Researcher: How does a binder grip a helix that offers mostly small side chains, bordered by charged ones, with a strand running alongside? That is the problem posed by this site on a Bet v I/major latex protein domain-containing protein from the fern Adiantum capillus-veneris.

The target sequence is: MKRVDHDVPTAHPVEEVWRVWIKNFQASLPRIVPEHYSSIDYLDGPPLAPGGIFLVKYNTASFPHFDSITARWDVIDHDKYCFKVAILEGGHLGEHSSVKNLSYSAQLVPGPEPNTCITKWTFEYDESIDHDFYEFIKEEMSIFGAAIESHMWSSRSST

The starting design, a 70-residue minibinder, is: SYEGFKIMANMAQGDSLRNLLKAFAYVMKNVDGDAHEDLEELAEKAKSMSDEELKAAMHKILDKYEAKEQ

Modeller: The binder meets that surface mainly with its first two helices. All structures and binding effects here are computed, not measured, and may be mistaken. Each trial alters the best design so far, the incumbent, and is compared with it.

Researcher: In the binder's second helix, Ala23 rests against target Ser142 and Ile143. Give me a call on Ala23Met: keep, cut, or indifferent?

Modeller: Cut; predicted binding worsens sharply. The methionine lies against target Gly145, Ala146 and Glu149 instead, while binder Ser1 and Asn19 lose contacts and other contacts appear. The helices probably sit too close here for a long side chain, forcing the binder to shift.

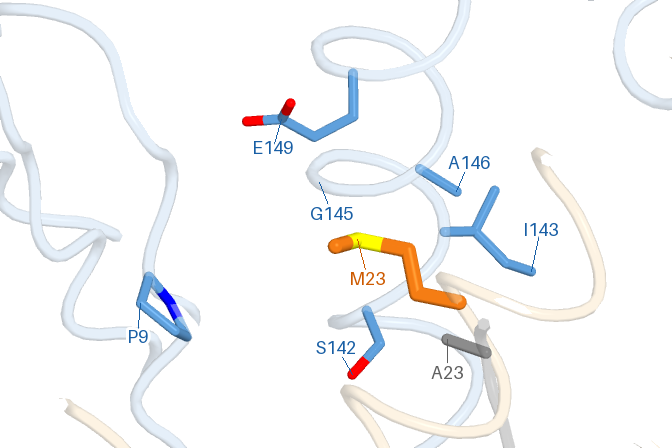
Ala23Met near target Ser142, Ile143, Gly145, Ala146 and Glu149, with the old side chain gray, the new one orange and target residues blue. Throughout, dashed lines are the polar contacts of just the one model drawn; the discussion ignores those that don't recur across predictions.

Researcher: Tyr2, in the binder's first helix, leans on target Trp153. Does the Tyr2Trp variant bind more tightly than the incumbent?

Modeller: No, predicted binding is essentially unchanged, so tyrosine stays. The tryptophan makes no lasting contact with the target, which suggests that the original contact contributes little.

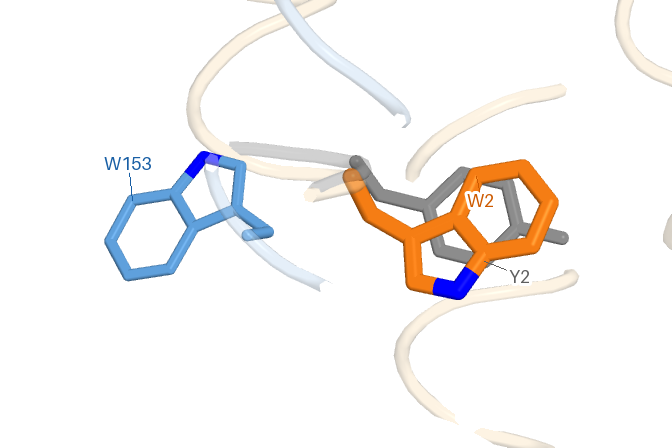
Tyr2Trp with target Trp153.

Researcher: Asn19, in the binder's second helix, touches target Lys138. Would you keep the Asn19Tyr variant or drop it?

Modeller: Keep it; predicted binding improves, making this the incumbent. The tyrosine reaches target His6, Glu135, Lys138 and Glu139, and binder Tyr26 picks up target His36. A broad ring can cover the hydrocarbon stems of charged side chains, which may outweigh two losses: binder Asp15's salt bridge to target Lys138 and binder Ser16's hydrogen bond to the backbone of target Asp7.

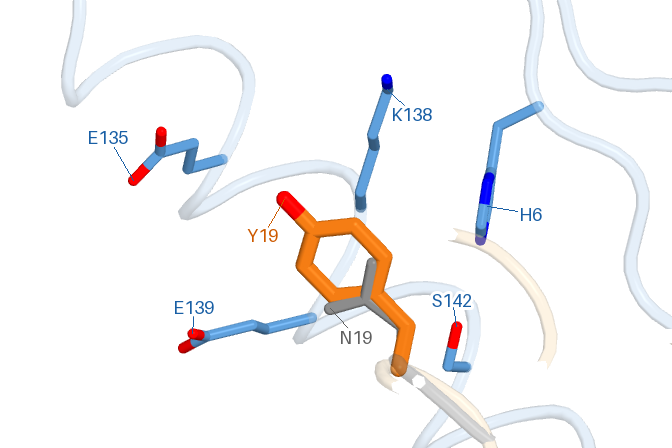
Asn19Tyr among target His6, Glu135, Lys138, Glu139 and Ser142.

Researcher: Further along that helix, Phe24 sits on target Ala146. Does Phe24Trp tend to improve or spoil binding?

Modeller: It tends to spoil it in the predictions, so phenylalanine stays. The tryptophan only grazes target Ala146, and binder Ser1 loses a backbone hydrogen bond to target Glu149. The larger ring presumably fits less well against so small a residue.

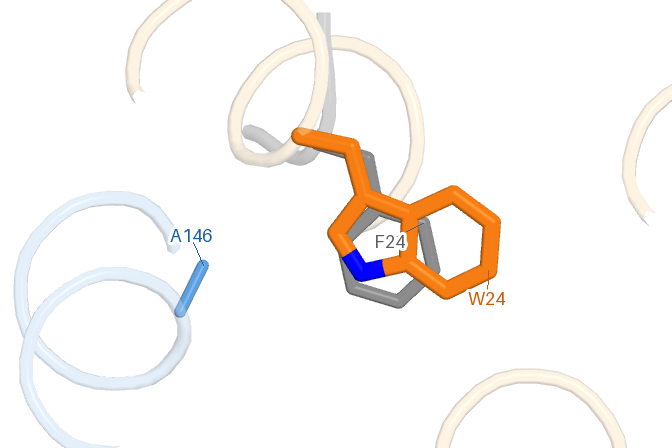
Phe24Trp beside target Ala146.

Researcher: Phe5, in the binder's first helix, lies against target Glu149. What is your call on Phe5His?

Modeller: Cut; modelled binding worsens. Histidine still meets target Glu149, so the contacts alone don't explain it. A smaller, more polar ring may be less suited to covering that side chain's stem.

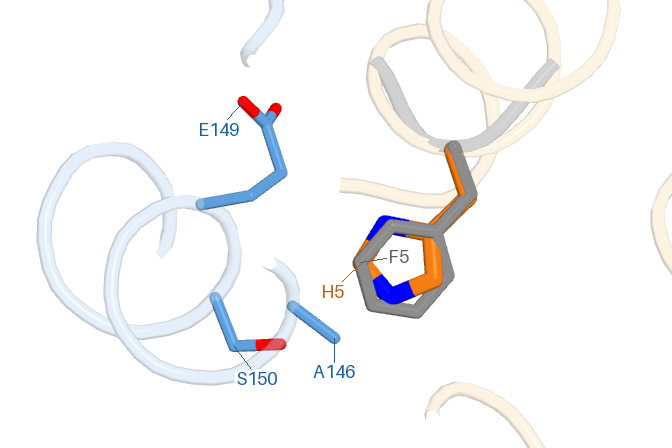
Phe5His near target Ala146, Glu149 and Ser150.

Researcher: In the incumbent, Glu69 of the binder's fourth helix touches target Trp153. Does Glu69Ile bind more tightly?

Modeller: No, computed binding is about the same, and glutamate remains. The isoleucine holds no steady contact with the target, so this position is probably peripheral.

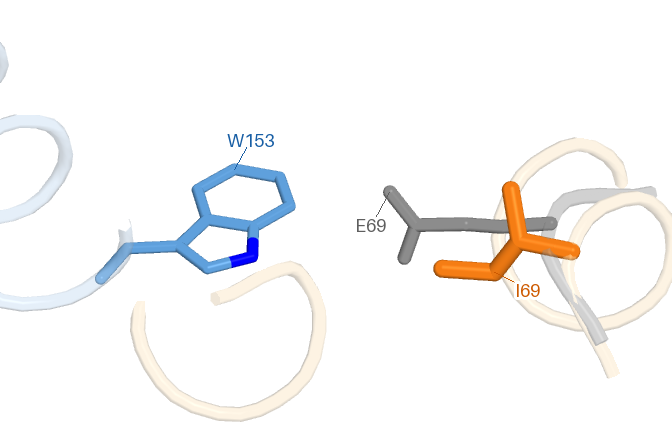
Glu69Ile with target Trp153.

Researcher: Val27, in the binder's second helix, covers target Ala146 and Ala147. Would you keep Val27Met or drop it?

Modeller: Keep it; binding is predicted to improve, and it becomes the incumbent. Methionine covers the same two alanines, although binder Ser1 loses its backbone hydrogen bond to target Glu149. With no new partners, the likely explanation is that a flexible, nonpolar chain settles over the shallow patch better than branched valine.

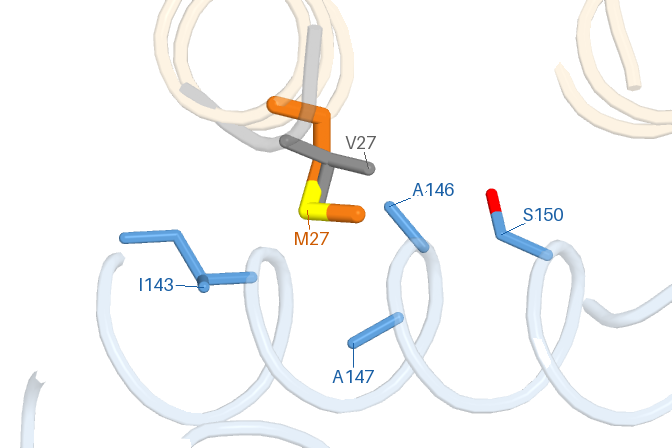
Val27Met near target Ile143, Ala146, Ala147 and Ser150.

Researcher: Binder Ala12, in a loop, just brushes target Pro9. Lys22, in the second helix, forms a salt bridge with target Glu139, and Asp34, in the third, has no stable target contact. Do Ala12Ile, Lys22Arg and Asp34Glu together improve or spoil binding?

Modeller: They are predicted to improve it, and all three enter the incumbent. Ile12 now presses against target Pro9, while neither Arg22 nor Glu34 holds a target contact. Binder Leu20 also meets Pro9, binder Ser16 rests on target Asp7, and binder Asp15 regains its salt bridge, though binder Tyr19 leaves target Glu135. Better nonpolar cover of the proline is a plausible reason, but no single substitution can take the credit.

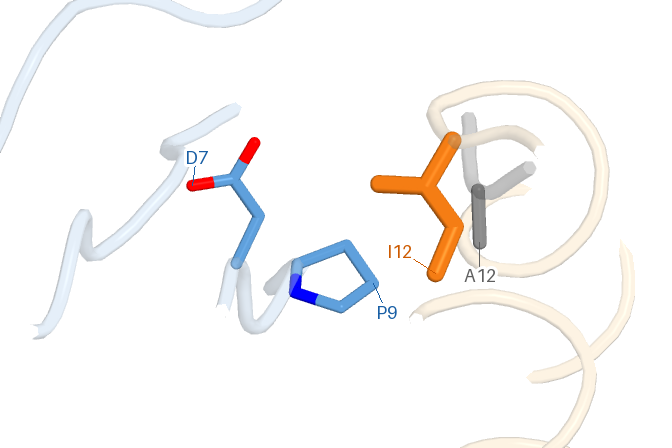
Ala12Ile beside target Asp7 and Pro9.

Researcher: Glu3, in the binder's first helix, now lies against target Trp153. Is Glu3Arg a keep, a cut, or indifferent?

Modeller: Cut; expected binding worsens. Arginine touches the same tryptophan, so the contacts offer no explanation. Reversing the charge might matter, since a negative side chain generally helps stabilize the start of a helix.

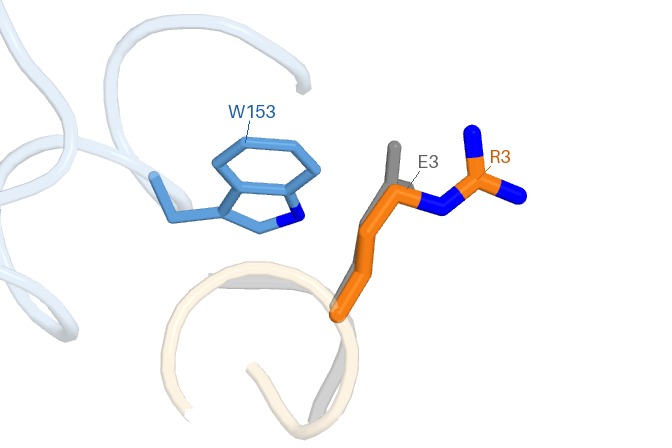
Glu3Arg beside target Trp153.

Researcher: Asp15, early in the binder's second helix, has that salt bridge to target Lys138. Does Asp15Gln bind more tightly?

Modeller: No; predicted binding is far weaker, and the variant has no reliable placement on the target. Neutral glutamine cannot form the salt bridge. Yet Asn19Tyr improved while losing that bridge, so aspartate may also support the binder's own shape. It stays.

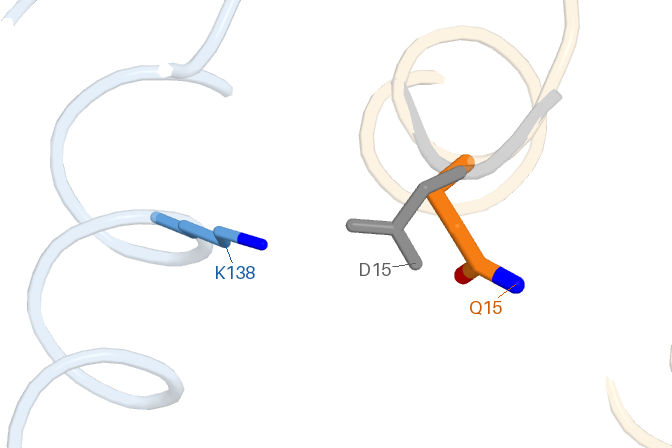
Asp15Gln, laid onto the earlier design's pose, with target Lys138.

Researcher: Binder Met27 lies over target Ala146 and Ala147. Would you keep Met27His or drop it?

Modeller: Drop it; modelled binding suffers. Histidine leaves both alanines and only skims target Ser150, and binder Tyr26 loses a hydrogen bond to target His36. A rigid, polar ring seems a poor match for a patch that accepts valine and favors methionine.

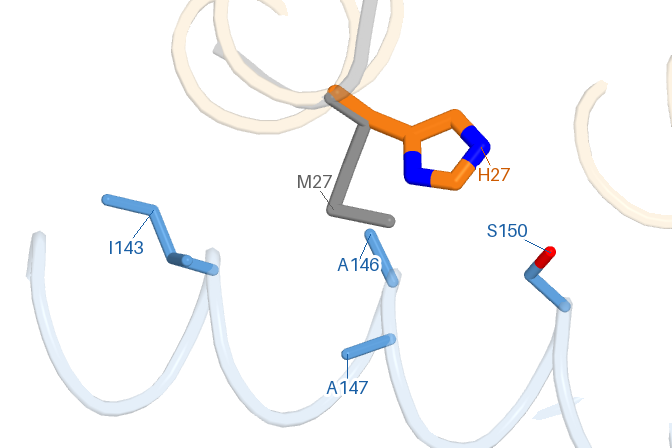
Met27His near target Ile143, Ala146, Ala147 and Ser150.

Researcher: Ser16, in the binder's second helix, rests on target Asp7 and again hydrogen-bonds to its backbone. Does Ser16Thr tend to improve or spoil binding?

Modeller: The predictions say it spoils it, so serine stays. Threonine touches target His6 instead, without the backbone bond. Binder Asp15 loses its salt bridge, although binder Tyr19 gains a hydrogen bond to target Glu135. The extra methyl group may keep the hydroxyl from approaching the strand.

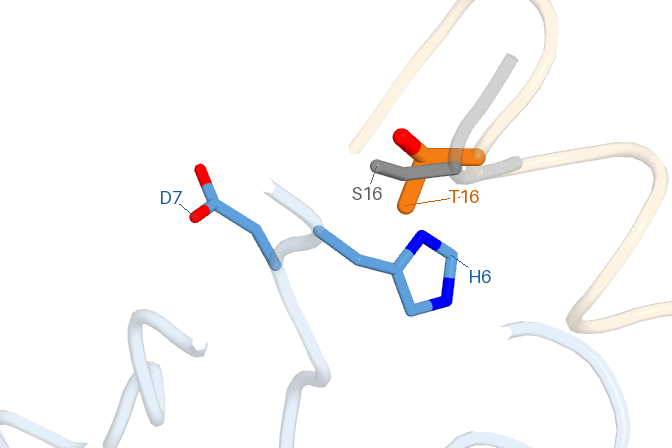
Ser16Thr beside target His6 and Asp7.

Researcher: Met8, in the binder's first helix, reaches target Pro9, Thr10 and Glu149. What is your call on Met8Tyr?

Modeller: Cut; predicted binding is much worse, and how the variant would sit on the target is uncertain. Methionine spans the gap between the target's strand and helix, where a wide, stiff ring probably cannot fit.

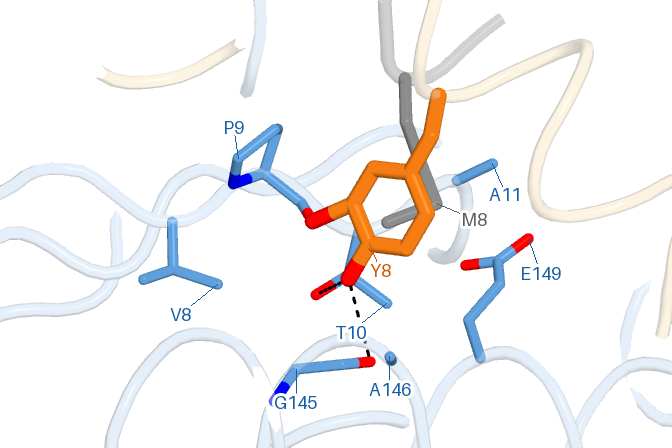
Met8Tyr near target Pro9, Thr10, Ala11, Gly145, Ala146 and Glu149.

Researcher: Leu20, in the binder's second helix, contacts target Pro9. Does Leu20Phe bind more tightly than the incumbent?

Modeller: No; computed binding is far weaker, so leucine remains. Phenylalanine still meets the proline, but binder Met8 picks up target Ala11 and binder Tyr26 loses its hydrogen bond to target His36. These changes hardly explain so large a drop, though the added bulk may disturb how the helices sit.

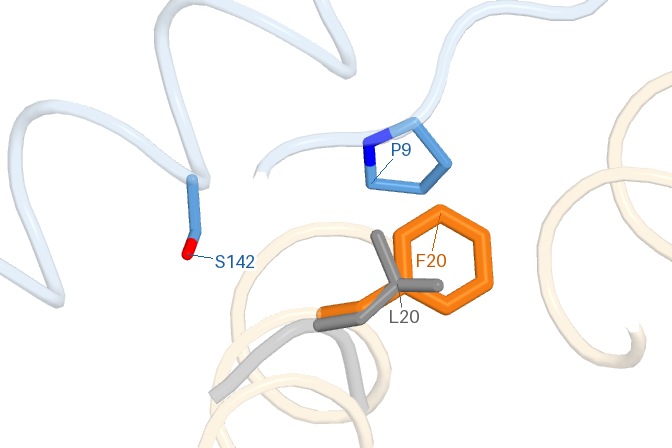
Leu20Phe near target Pro9 and Ser142.

Researcher: Binder Phe5 now touches target Ala146 as well as Glu149. Would you keep Phe5Asn or drop it?

Modeller: Drop it; predicted binding suffers badly, with no trustworthy arrangement of the complex. Taken with histidine, this suggests that the position needs a large nonpolar surface, which asparagine lacks entirely.

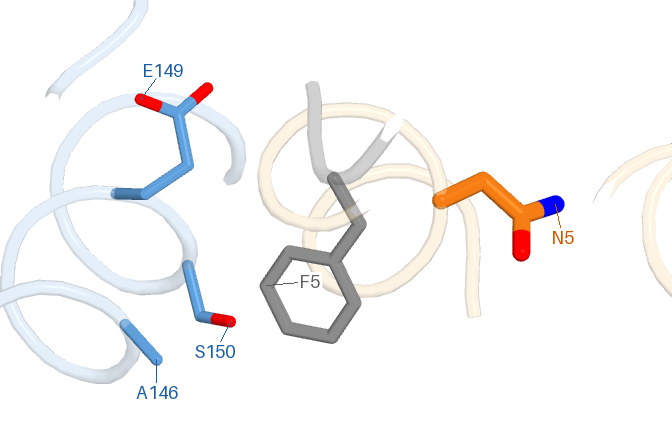
Phe5Asn, laid onto the earlier design's pose, near target Ala146, Glu149 and Ser150.

Researcher: Binder Ser1, at the chain's tip, touches target Trp153, and Met8 bridges target Pro9, Thr10 and Glu149. Met11, in the binder's first helix, meets target Pro9, Thr10, Pro112 and Thr116. Do Ser1Val, Met8Tyr and Met11Leu together improve or spoil binding?

Modeller: They are predicted to spoil it severely, leaving the binder's position in doubt, and none is retained. Met8Tyr alone was already very damaging and could account for this, so the other two substitutions cannot be judged.

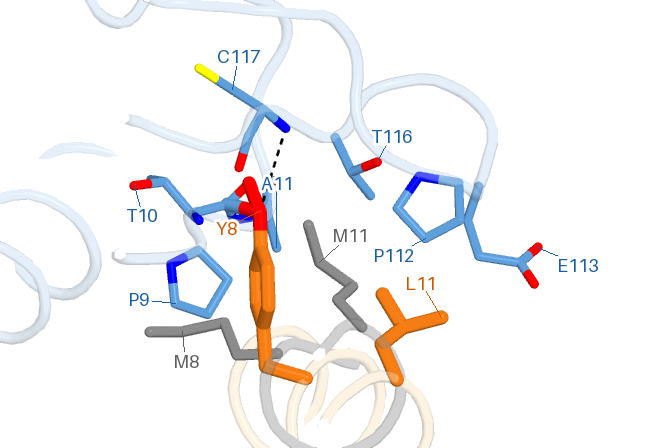
Met8Tyr and Met11Leu near target Pro9, Thr10, Ala11, Pro112 and Thr116.

Researcher: Binder Tyr19 lies against target His6, Lys138 and Glu139. Give me a call on Tyr19Phe.

Modeller: Cut; predicted binding worsens. Phenylalanine keeps those partners and adds target Glu135, which also forms a salt bridge with binder Arg22, so the contacts don't account for the loss. Tyrosine's hydroxyl may simply suit these charged, water-exposed surroundings better than a bare ring.

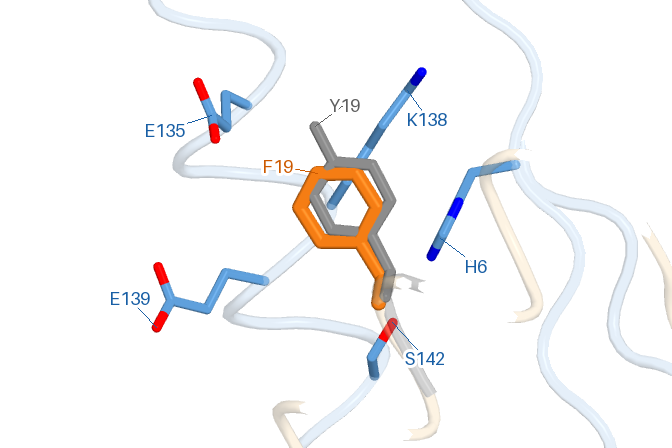
Tyr19Phe among target His6, Glu135, Lys138, Glu139 and Ser142.

Researcher: Which design comes out best overall?

Modeller: The one carrying Ala12Ile, Asn19Tyr, Lys22Arg, Val27Met and Asp34Glu. It is predicted to bind far better than the starting design, with a confidently modelled interface.

Its sequence is: SYEGFKIMANMIQGDSLRYLLRAFAYMMKNVDGEAHEDLEELAEKAKSMSDEELKAAMHKILDKYEAKEQ

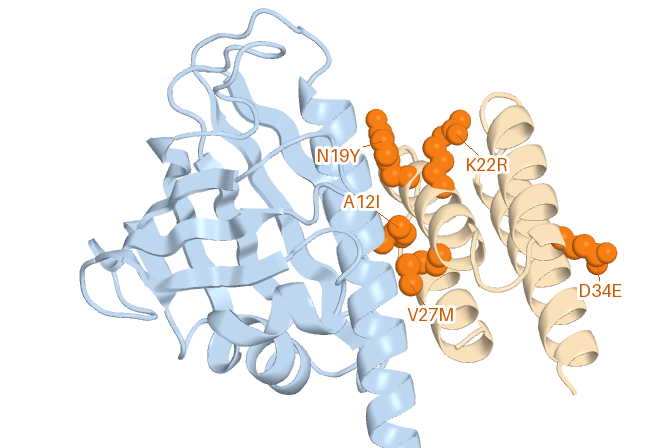
The final complex, with the target pale blue, the binder pale orange and side chains that differ from the start as orange spheres.

Researcher: So what does this target want from a binder?

Modeller: The predictions favor closely fitted nonpolar side chains at the center. Along the target's helix, that means binder Phe5 and Phe24 against Ala146, flexible Met27 over Ala146 and Ala147, and small Ala23 by Ser142 and Ile143. Around target Pro9, the best design uses binder Met8, Met11, Ile12 and Leu20, though Met11 and Ile12 are never varied alone.

At the polar edge, they favor binder Tyr19, hydroxyl included, across target His6, Lys138 and Glu139, with binder Asp15 by that lysine and binder Ser16 at the backbone of target Asp7. The substitutions near target Trp153 bring no predicted gain.

In the binder, the predictions argue against extra bulk at positions 8, 16, 20, 23 and 24, polar replacements at 5 and 27, and giving up the negative charge at 3 or 15.